# Nanobody design against a nuclear transport factor 2 family protein from Streptomycetaceae

Target sequence: MPNPLTSKLSRSMFPSMSSDLSTTDSFLDAWASAELAGDAAALEPLLHERFRAVGPFGFLLDREQWLKRFADGLAYSAFSFSADEEAREVGGVTFVIGTQQQQGTYQGHRTDGAFRVSLALTGGPQWRLVGIHLSLRTPPTSPERQP

Starting nanobody, numbered sequentially like the target: QVQLVESGGGLVQAGGSLRLSCAVSGRTDGNHVIGWFRQAPGKEREFVAGINLGSGYTYVADSAKGRFTISRDNAKNSVYLQMDSLKPEDTALYYCAAVYFPINGFPTKPEDFDYWGQGTQVTVSS

Predicted starting complex, target first:
């Protein structure tokens, strides 16, 4: 029994629902922050050892290649993720689908855009990303759009 | 390092076809993109078509859609540009280029590419 703070409503009595929701939101925040900062050391513990990434035009990267992107010159000036639906838990895996918006450069190339992203998380409450799959997110069509 | 050698250029009449080849050697993998660019006299290099070596995903410039097809033969380490229904405005020096591209997006600008061939001339007569 936790100490003294004590009455029937001891702080330890709230944690499981709060910590699960907090851990999921905390994971997404930590992940997005590590990407924005280009911080491979912060990102590393968030990736499962069997992690794979699939890009919108078909790149396939393993964990070491994904981490190496920053040393190879990836730098975001903006990076955000927002969930597009409630997370789905199936068989110990949590799937998060959302929109990633980014602005940045890779070795001088612009990598700006918005992407539909599927994240597969496992190992909660210490969530780890097992997979990320990105596709283009098509904005509403505008006939006035200039190239 | 990556080395690229183009071949298959030549003189052809309008409406004709050519197939350009790009022999790719050195260190590449499935996260490389190979692109074809062209440069007419007095103009900037412009993107024609590209292919991701791993996925086979292709991206073709609007000016070439429906007429040009890019493909690869991994056993021969080669990338091909099939050019059909050629027009005099397709006359240019055609370059093959390569880049390791492990990020979101598809490279379509000359500055996106790190390795370049010497080019092969295509001349389309009217």
């Amino acid at each position: 029994m936790p100490n003294p703070l004590t009455s029937k409503l001891s702080r330890s009595m709230f944690p499981s629902m709060s910590s699960d929701l907090s851990t999921t939101d905390s994971f997404l925040d930590a992940w997005a922050s590590a990407e924005l900062a280009g911080d491979a050391a912060a990102l590393e513990p968030l990736l499962h050892e069997r992690f794979r990434a699939v890009g919108p035009f078909g790149f396939l990267l393993d964990r070491e290649q994904w981490l190496k992107r920053f040393a190879d010159g990836l730098a975001y000036s903006a990076f955000s993720f927002s969930a597009d639906e409630e997370a789905r838990e199936v068989g110990g895996v949590t799937f998060v689908i959302g929109t990633q918006q980014q602005q940045g450069t890779y070795q001088g190339h612009r990598t700006d855009g918005a992407f539909r992203v599927s994240l597969a998380l496992t190992g909660g409450p210490q969530w780890r990303l097992v997979g990320i799959h990105l596709s283009l997110r098509t904005p509403p069509t505008s006939p006035e759009r200039q190239p | 390092q990556v080395q690229l050698v183009e071949s298959g250029g030549g003189l052809v009449q309008a409406g004709g076809s050519l197939r350009l080849s790009c022999a790719v050697s050195g260190r590449t993998d499935g996260n490389h993109v190979i692109g074809w660019f062209r440069q007419a006299p007095g103009k900037e290099r412009e993107f024609v078509a590209g292919i991701n070596l791993g996925s086979g995903y292709t991206y073709v410039a609007d000016s070439a859609k429906g007429r040009f097809t890019i493909s690869r033969d991994n056993a021969k380490n080669s990338v091909y540009l099939q050019m059909d229904s050629l027009k005099p405005e397709d006359t240019a020096l055609y370059y093959c280029a390569a880049v390791y591209f492990p990020i979101n997006g598809f490279p379509t600008k000359p500055e996106d590419f790190d390795y370049w061939g010497q080019g092969t001339q295509v001349t389309v007569s009217s």

All structures and outcomes here are computed rather than measured, and real binding may differ.

## CDR2 and CDR3 side chains

Problem: If the starting binder carries Y57F, is it predicted to bind more strongly?

Solution: No, predicted binding stays about the same, so the start remains the running best. Either ring at this CDR2 position rests against the target's Phe57, suggesting that the hydroxyl adds little.

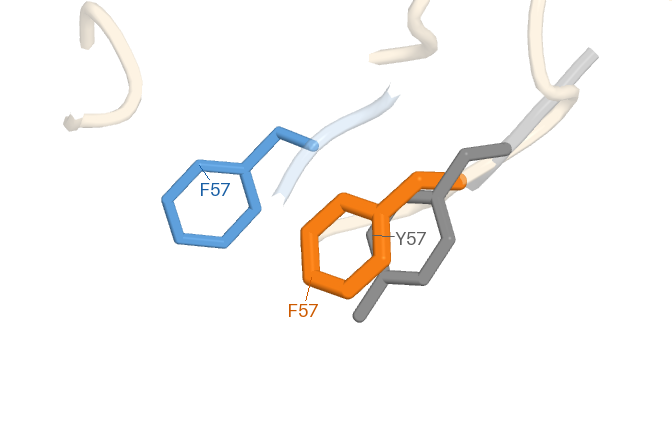
Y57F beside target Phe57, with the old side chain gray, the new one orange and target residues blue. In every panel, a dashed line is a polar contact in that particular model; a bond that most other predictions lack is treated as absent in the text.

Problem: Does Y100F/D112Y/D114S gain or lose predicted affinity?

Solution: It loses a great deal and is dropped. In CDR3, Asp112 lies against the target's His109 with a backbone hydrogen bond, while Tyr100 and Asp114 only graze the target. The candidate has no reliable modelled placement, so the cause is unclear.

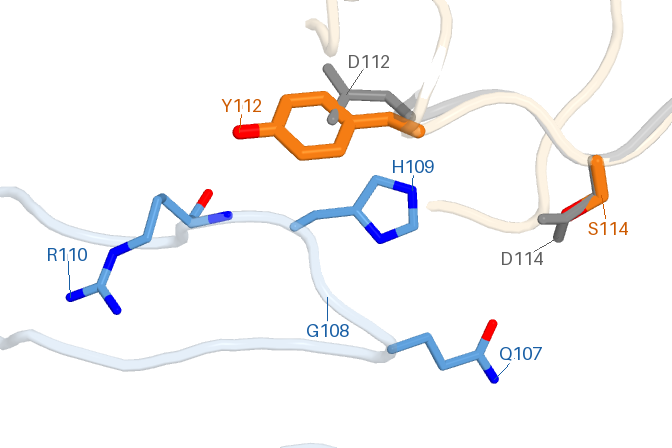
D112Y/D114S laid onto the earlier pose, near target Gln107, His109 and Arg110.

Problem: Up, down or flat: predicted binding after S55T/Y100F/D114S?

Solution: Far down, again without a trustworthy pose, and the start stays. CDR2's Ser55 hydrogen-bonds to the backbone of target Phe57, where threonine might be crowded. However, both poor candidates share Y100F/D114S, which makes that pair suspect too.

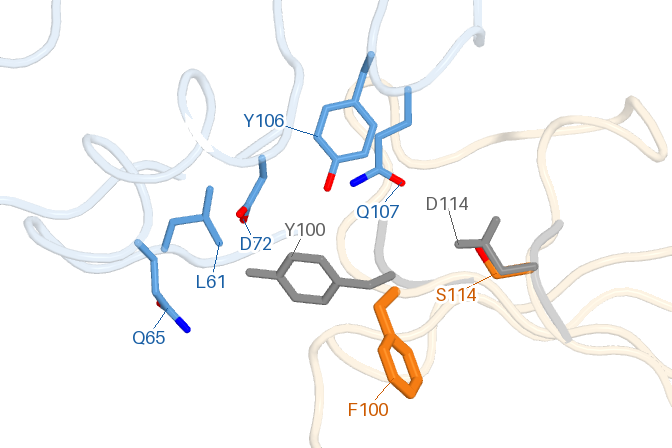
Y100F/D114S laid onto the earlier pose, near target Leu61, Gln65, Tyr106 and Gln107.

Problem: Is G105M expected to mature affinity?

Solution: Yes, predicted affinity rises, and this becomes the running best. CDR3's Gly105 only skims the target's Pro56 and Phe57, whereas methionine reaches target Thr111, probably burying more surface. The binder's Asn104 trades its backbone hydrogen bond to Thr111 for contact with target Leu134, and its Asn52 gains a hydrogen bond to target Phe57's backbone.

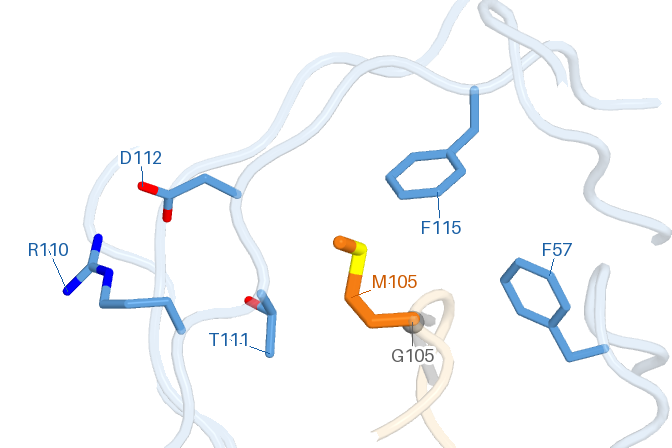
G105M near target Phe57, Thr111 and Phe115.

Problem: Would adding Y100T strengthen predicted binding?

Solution: No, it weakens sharply, no dependable pose emerges, and the mutation is dropped. The binder's Tyr100 merely brushes target Leu61, Gln65 and Tyr106, so contacts hardly explain the loss. Its ring may support CDR3's shape.

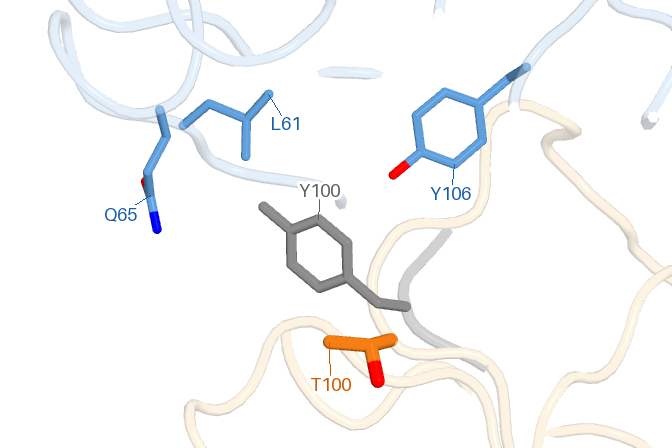
Y100T laid onto the earlier pose, near target Leu61, Gln65 and Tyr106.

## Around the target's Phe57, Phe59 and Tyr106

Problem: Does T28I/N52R/Y59R gain or lose predicted affinity?

Solution: It gains and becomes the running best. In CDR2, Arg52 keeps asparagine's hydrogen bond to the backbone of target Phe57, and its longer side chain also lies along target residues 57 to 59. That may help, although no mutation is isolated and the binder's Ser55 loses its hydrogen bond. CDR1 position 28 makes no lasting contact, and CDR2 position 59 only faint ones, before or after.

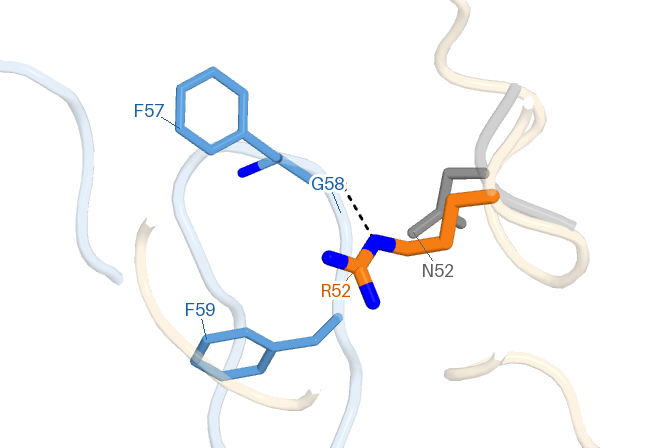
N52R beside target Phe57, Gly58 and Phe59.

Problem: Up, down or flat: predicted binding after P102F?

Solution: Steeply down, with no credible pose, so the running best stands. CDR3's Pro102 nestles against the target's Leu61 and Tyr106. Phenylalanine may be too bulky there, and it removes proline's backbone constraint.

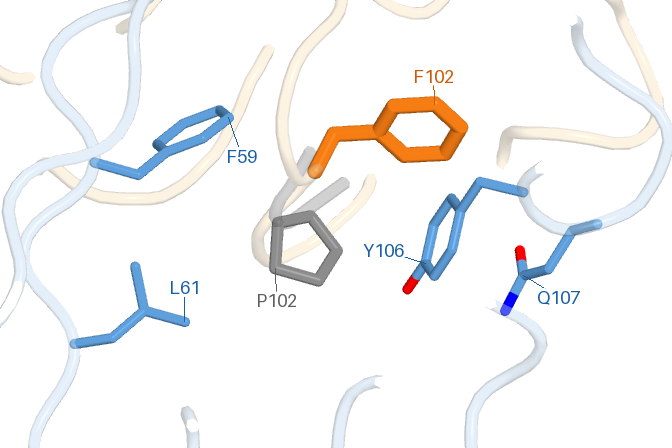
P102F near target Phe59, Leu61 and Tyr106.

Problem: Would R52M/Y57F/D112V count as affinity-maturing in the model?

Solution: Yes, predicted affinity improves, making this the running best. Met52 gives up arginine's hydrogen bond and most of its contact, but the binder's Ser55 regains its bond to target Phe57's backbone. Val112 keeps contact with target His109 without aspartate's hydrogen bond, and the binder's Glu111 replaces its Phe101 against that histidine. Y57F preserves the ring contact and was neutral earlier, so the other mutations may matter more.

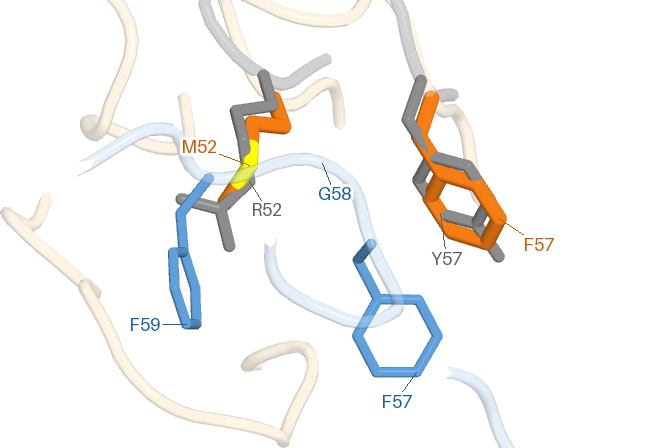
R52M/Y57F beside target Phe57, Gly58 and Phe59.

Problem: With S55Y/F57H/V112L, is the binder expected to hold the target more tightly?

Solution: No, much less tightly, and the candidate is dropped. His57 and Leu112 keep their predecessors' partners, but Tyr55 loses serine's hydrogen bond to the target backbone. CDR3 also loses hydrogen bonds to target Tyr106 and Gln102, and Pro102's contact with Tyr106. A large ring at 55 may pry the loops away, though this is not tested alone.

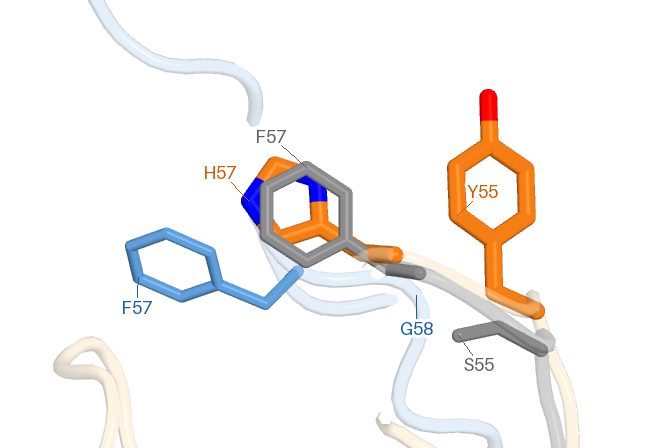
S55Y/F57H beside target Phe57 and Gly58.

## The CDR3 tip and its neighbours

Problem: Does Y100H/P102F/I103F gain or lose predicted affinity?

Solution: It loses heavily and is set aside. The pose shifts, and His100 lacks Tyr100's backbone hydrogen bond to target Tyr106. The binder's Phe102 and Phe103 leave that tyrosine, the first for target His109 and the second for target Phe59, Arg69 and Leu74. The new contacts apparently cannot replace the original fit.

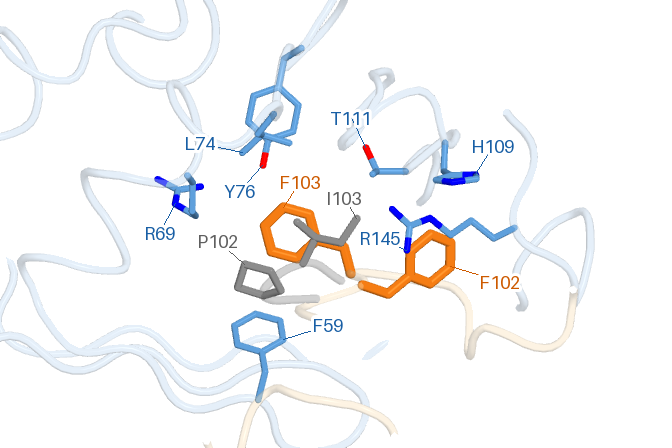
P102F/I103F near target Phe59, Arg69, Leu74 and His109.

Problem: Up, down or flat: predicted binding after I103V/F106L/V112I?

Solution: Down, so the running best is unchanged. The shorter Val103 retains target Tyr106 but loses isoleucine's contact with target Thr111, and the binder's Tyr100 loses its backbone hydrogen bond. Leu106 and Ile112 still meet target Phe57 and His109 respectively. Trimming nonpolar side chains may loosen the fit, but their effects cannot be separated.

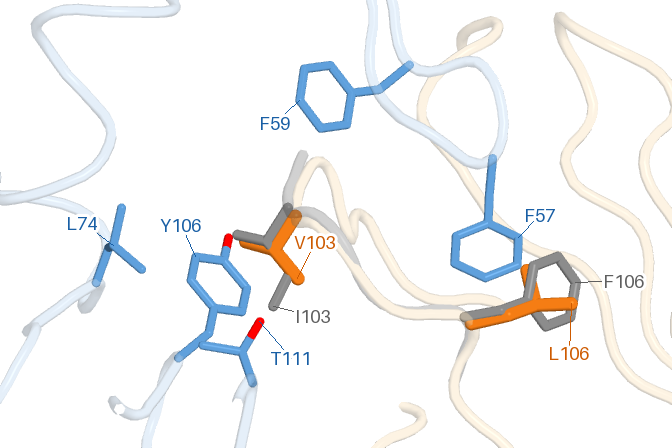
I103V/F106L near target Phe57, Tyr106 and Thr111.

Problem: Is P102M predicted to mature affinity?

Solution: No, it erodes affinity severely and is dropped. Methionine keeps target Tyr106 but loses target Leu61. The pose moves, the binder's Phe101 swaps Tyr106 for target Phe59 and Leu61, and its Tyr100 loses the backbone hydrogen bond. Since a flexible side chain fares as poorly as a ring, proline's compact, rigid shape probably matters.

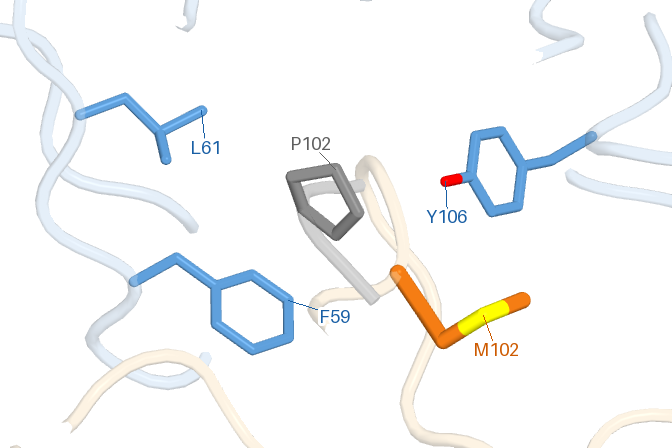
P102M near target Phe59, Leu61 and Tyr106.

Problem: Would F57W/F106S/V112G strengthen modelled binding?

Solution: No, it weakens greatly, and the running best stays. Trp57 still meets the target's Phe57, but Ser106 scarcely reaches that ring and Gly112 scarcely reaches target His109. The binder's Glu111 also leaves His109, and Tyr100's hydrogen bond disappears. Uncovering these two target rings is a plausible cause.

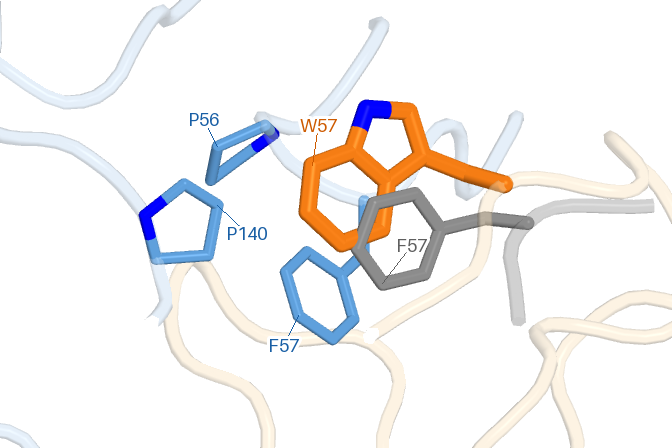
F57W near target Pro56, Phe57 and Pro140.

Problem: Does M52L/I103G/N104R gain or lose predicted affinity?

Solution: It loses badly, cannot be placed with confidence, and is discarded. Glycine removes the side chain that meets target Tyr106 and Thr111. Arginine may be too long for Asn104's niche, which lies against target Pro56 and Phe115 and offers a hydrogen bond to target Gln102. Met52 has little contact to lose.

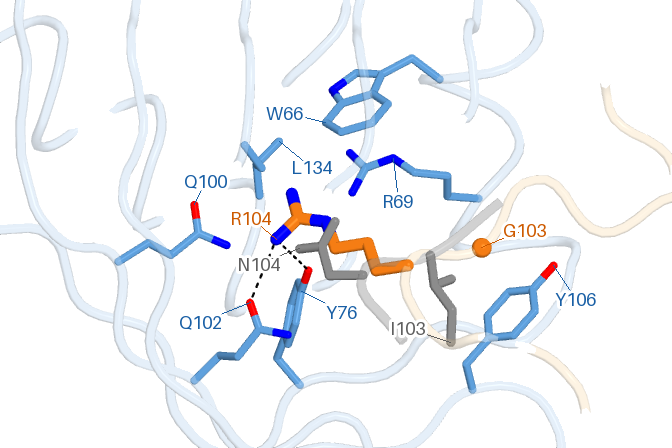
I103G/N104R near target Arg69, Gln102, Tyr106 and Leu134.

Problem: Up, down or flat: predicted binding after F57Y/Y100N/N104D?

Solution: Far down, so none is kept. Tyr57 and Asp104 preserve their contacts, but Asn100 has no steady partner, the pose shifts, and the binder's Pro102 leaves target Tyr106. Losing the ring at 100 fits the Y100T result, though burying aspartate's charge could also cost.

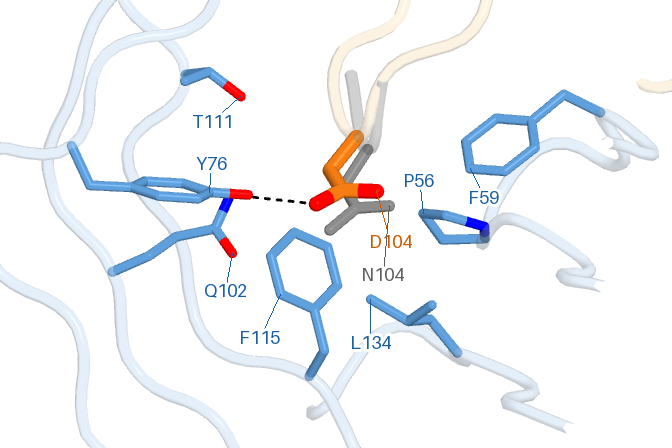
N104D near target Pro56, Gln102 and Phe115.

Problem: Is I103L expected to mature affinity?

Solution: No, predicted affinity falls, and isoleucine stays. Leucine keeps target Tyr106 but loses target Thr111. The binder's Pro102 moves from Tyr106 to target Phe59, and its Tyr100 loses the hydrogen bond. The two side chains are equal in size, so branching probably matters.

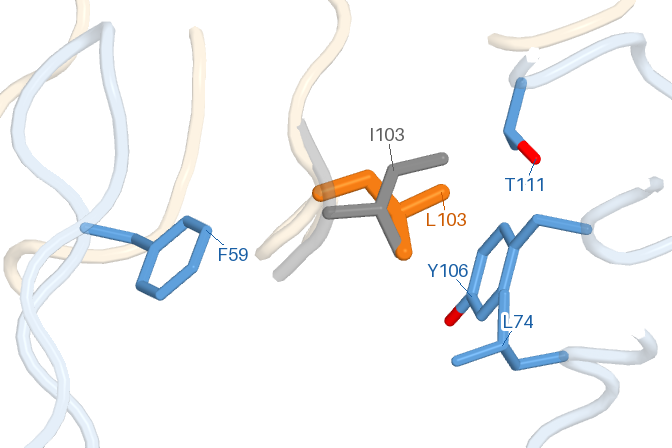
I103L near target Phe59, Tyr106 and Thr111.

Problem: If the binder carries I103F, does predicted binding get stronger?

Solution: No, it weakens, and the running best stands. Like valine and leucine, phenylalanine meets target Tyr106 but misses target Thr111, and the backbone bond from the binder's Tyr100 is lost. Isoleucine's shape seems best suited to spanning both target residues.

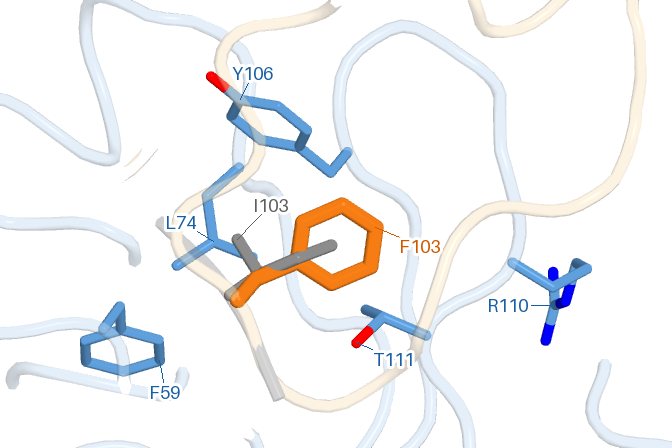
I103F near target Phe59, Tyr106 and Thr111.

## The complex as a whole

The overall best carries T28I/N52M/Y57F/Y59R/G105M/D112V. It has a confidently modelled interface and is predicted to bind far better than the start.

Its sequence: QVQLVESGGGLVQAGGSLRLSCAVSGRIDGNHVIGWFRQAPGKEREFVAGIMLGSGFTRVADSAKGRFTISRDNAKNSVYLQMDSLKPEDTALYYCAAVYFPINMFPTKPEVFDYWGQGTQVTVSS

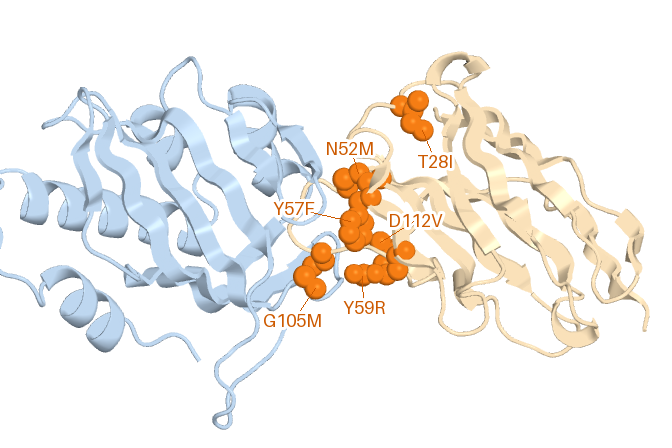
The final complex, with the target pale blue, the binder pale orange and side chains that differ from the start as orange spheres.

The predictions favor a CDR3 fitted closely around the target's Tyr106: tyrosine at 100 with its backbone hydrogen bond, phenylalanine at 101, rigid proline at 102 and isoleucine at 103. Binder Asn104 supplies a compact, neutral partner for target Gln102, and Met105, the only gain traced to a single mutation, covers target Thr111. Binder Glu111 and Val112 meet target His109.

Along the target's Phe57 to Leu60, the favored design has rings at binder positions 57 and 106, with phenylalanine or tyrosine serving at 57. Small polar side chains, Ser55 and the never-varied Asn31 of CDR1, hydrogen-bond to the target backbone there.

The predictions argue against replacing binder Tyr100, enlarging Pro102 or reshaping Ile103. Less certainly, since these came only in combinations, they disfavor bulk at 55, charge at 104 and very small residues at 106 and 112.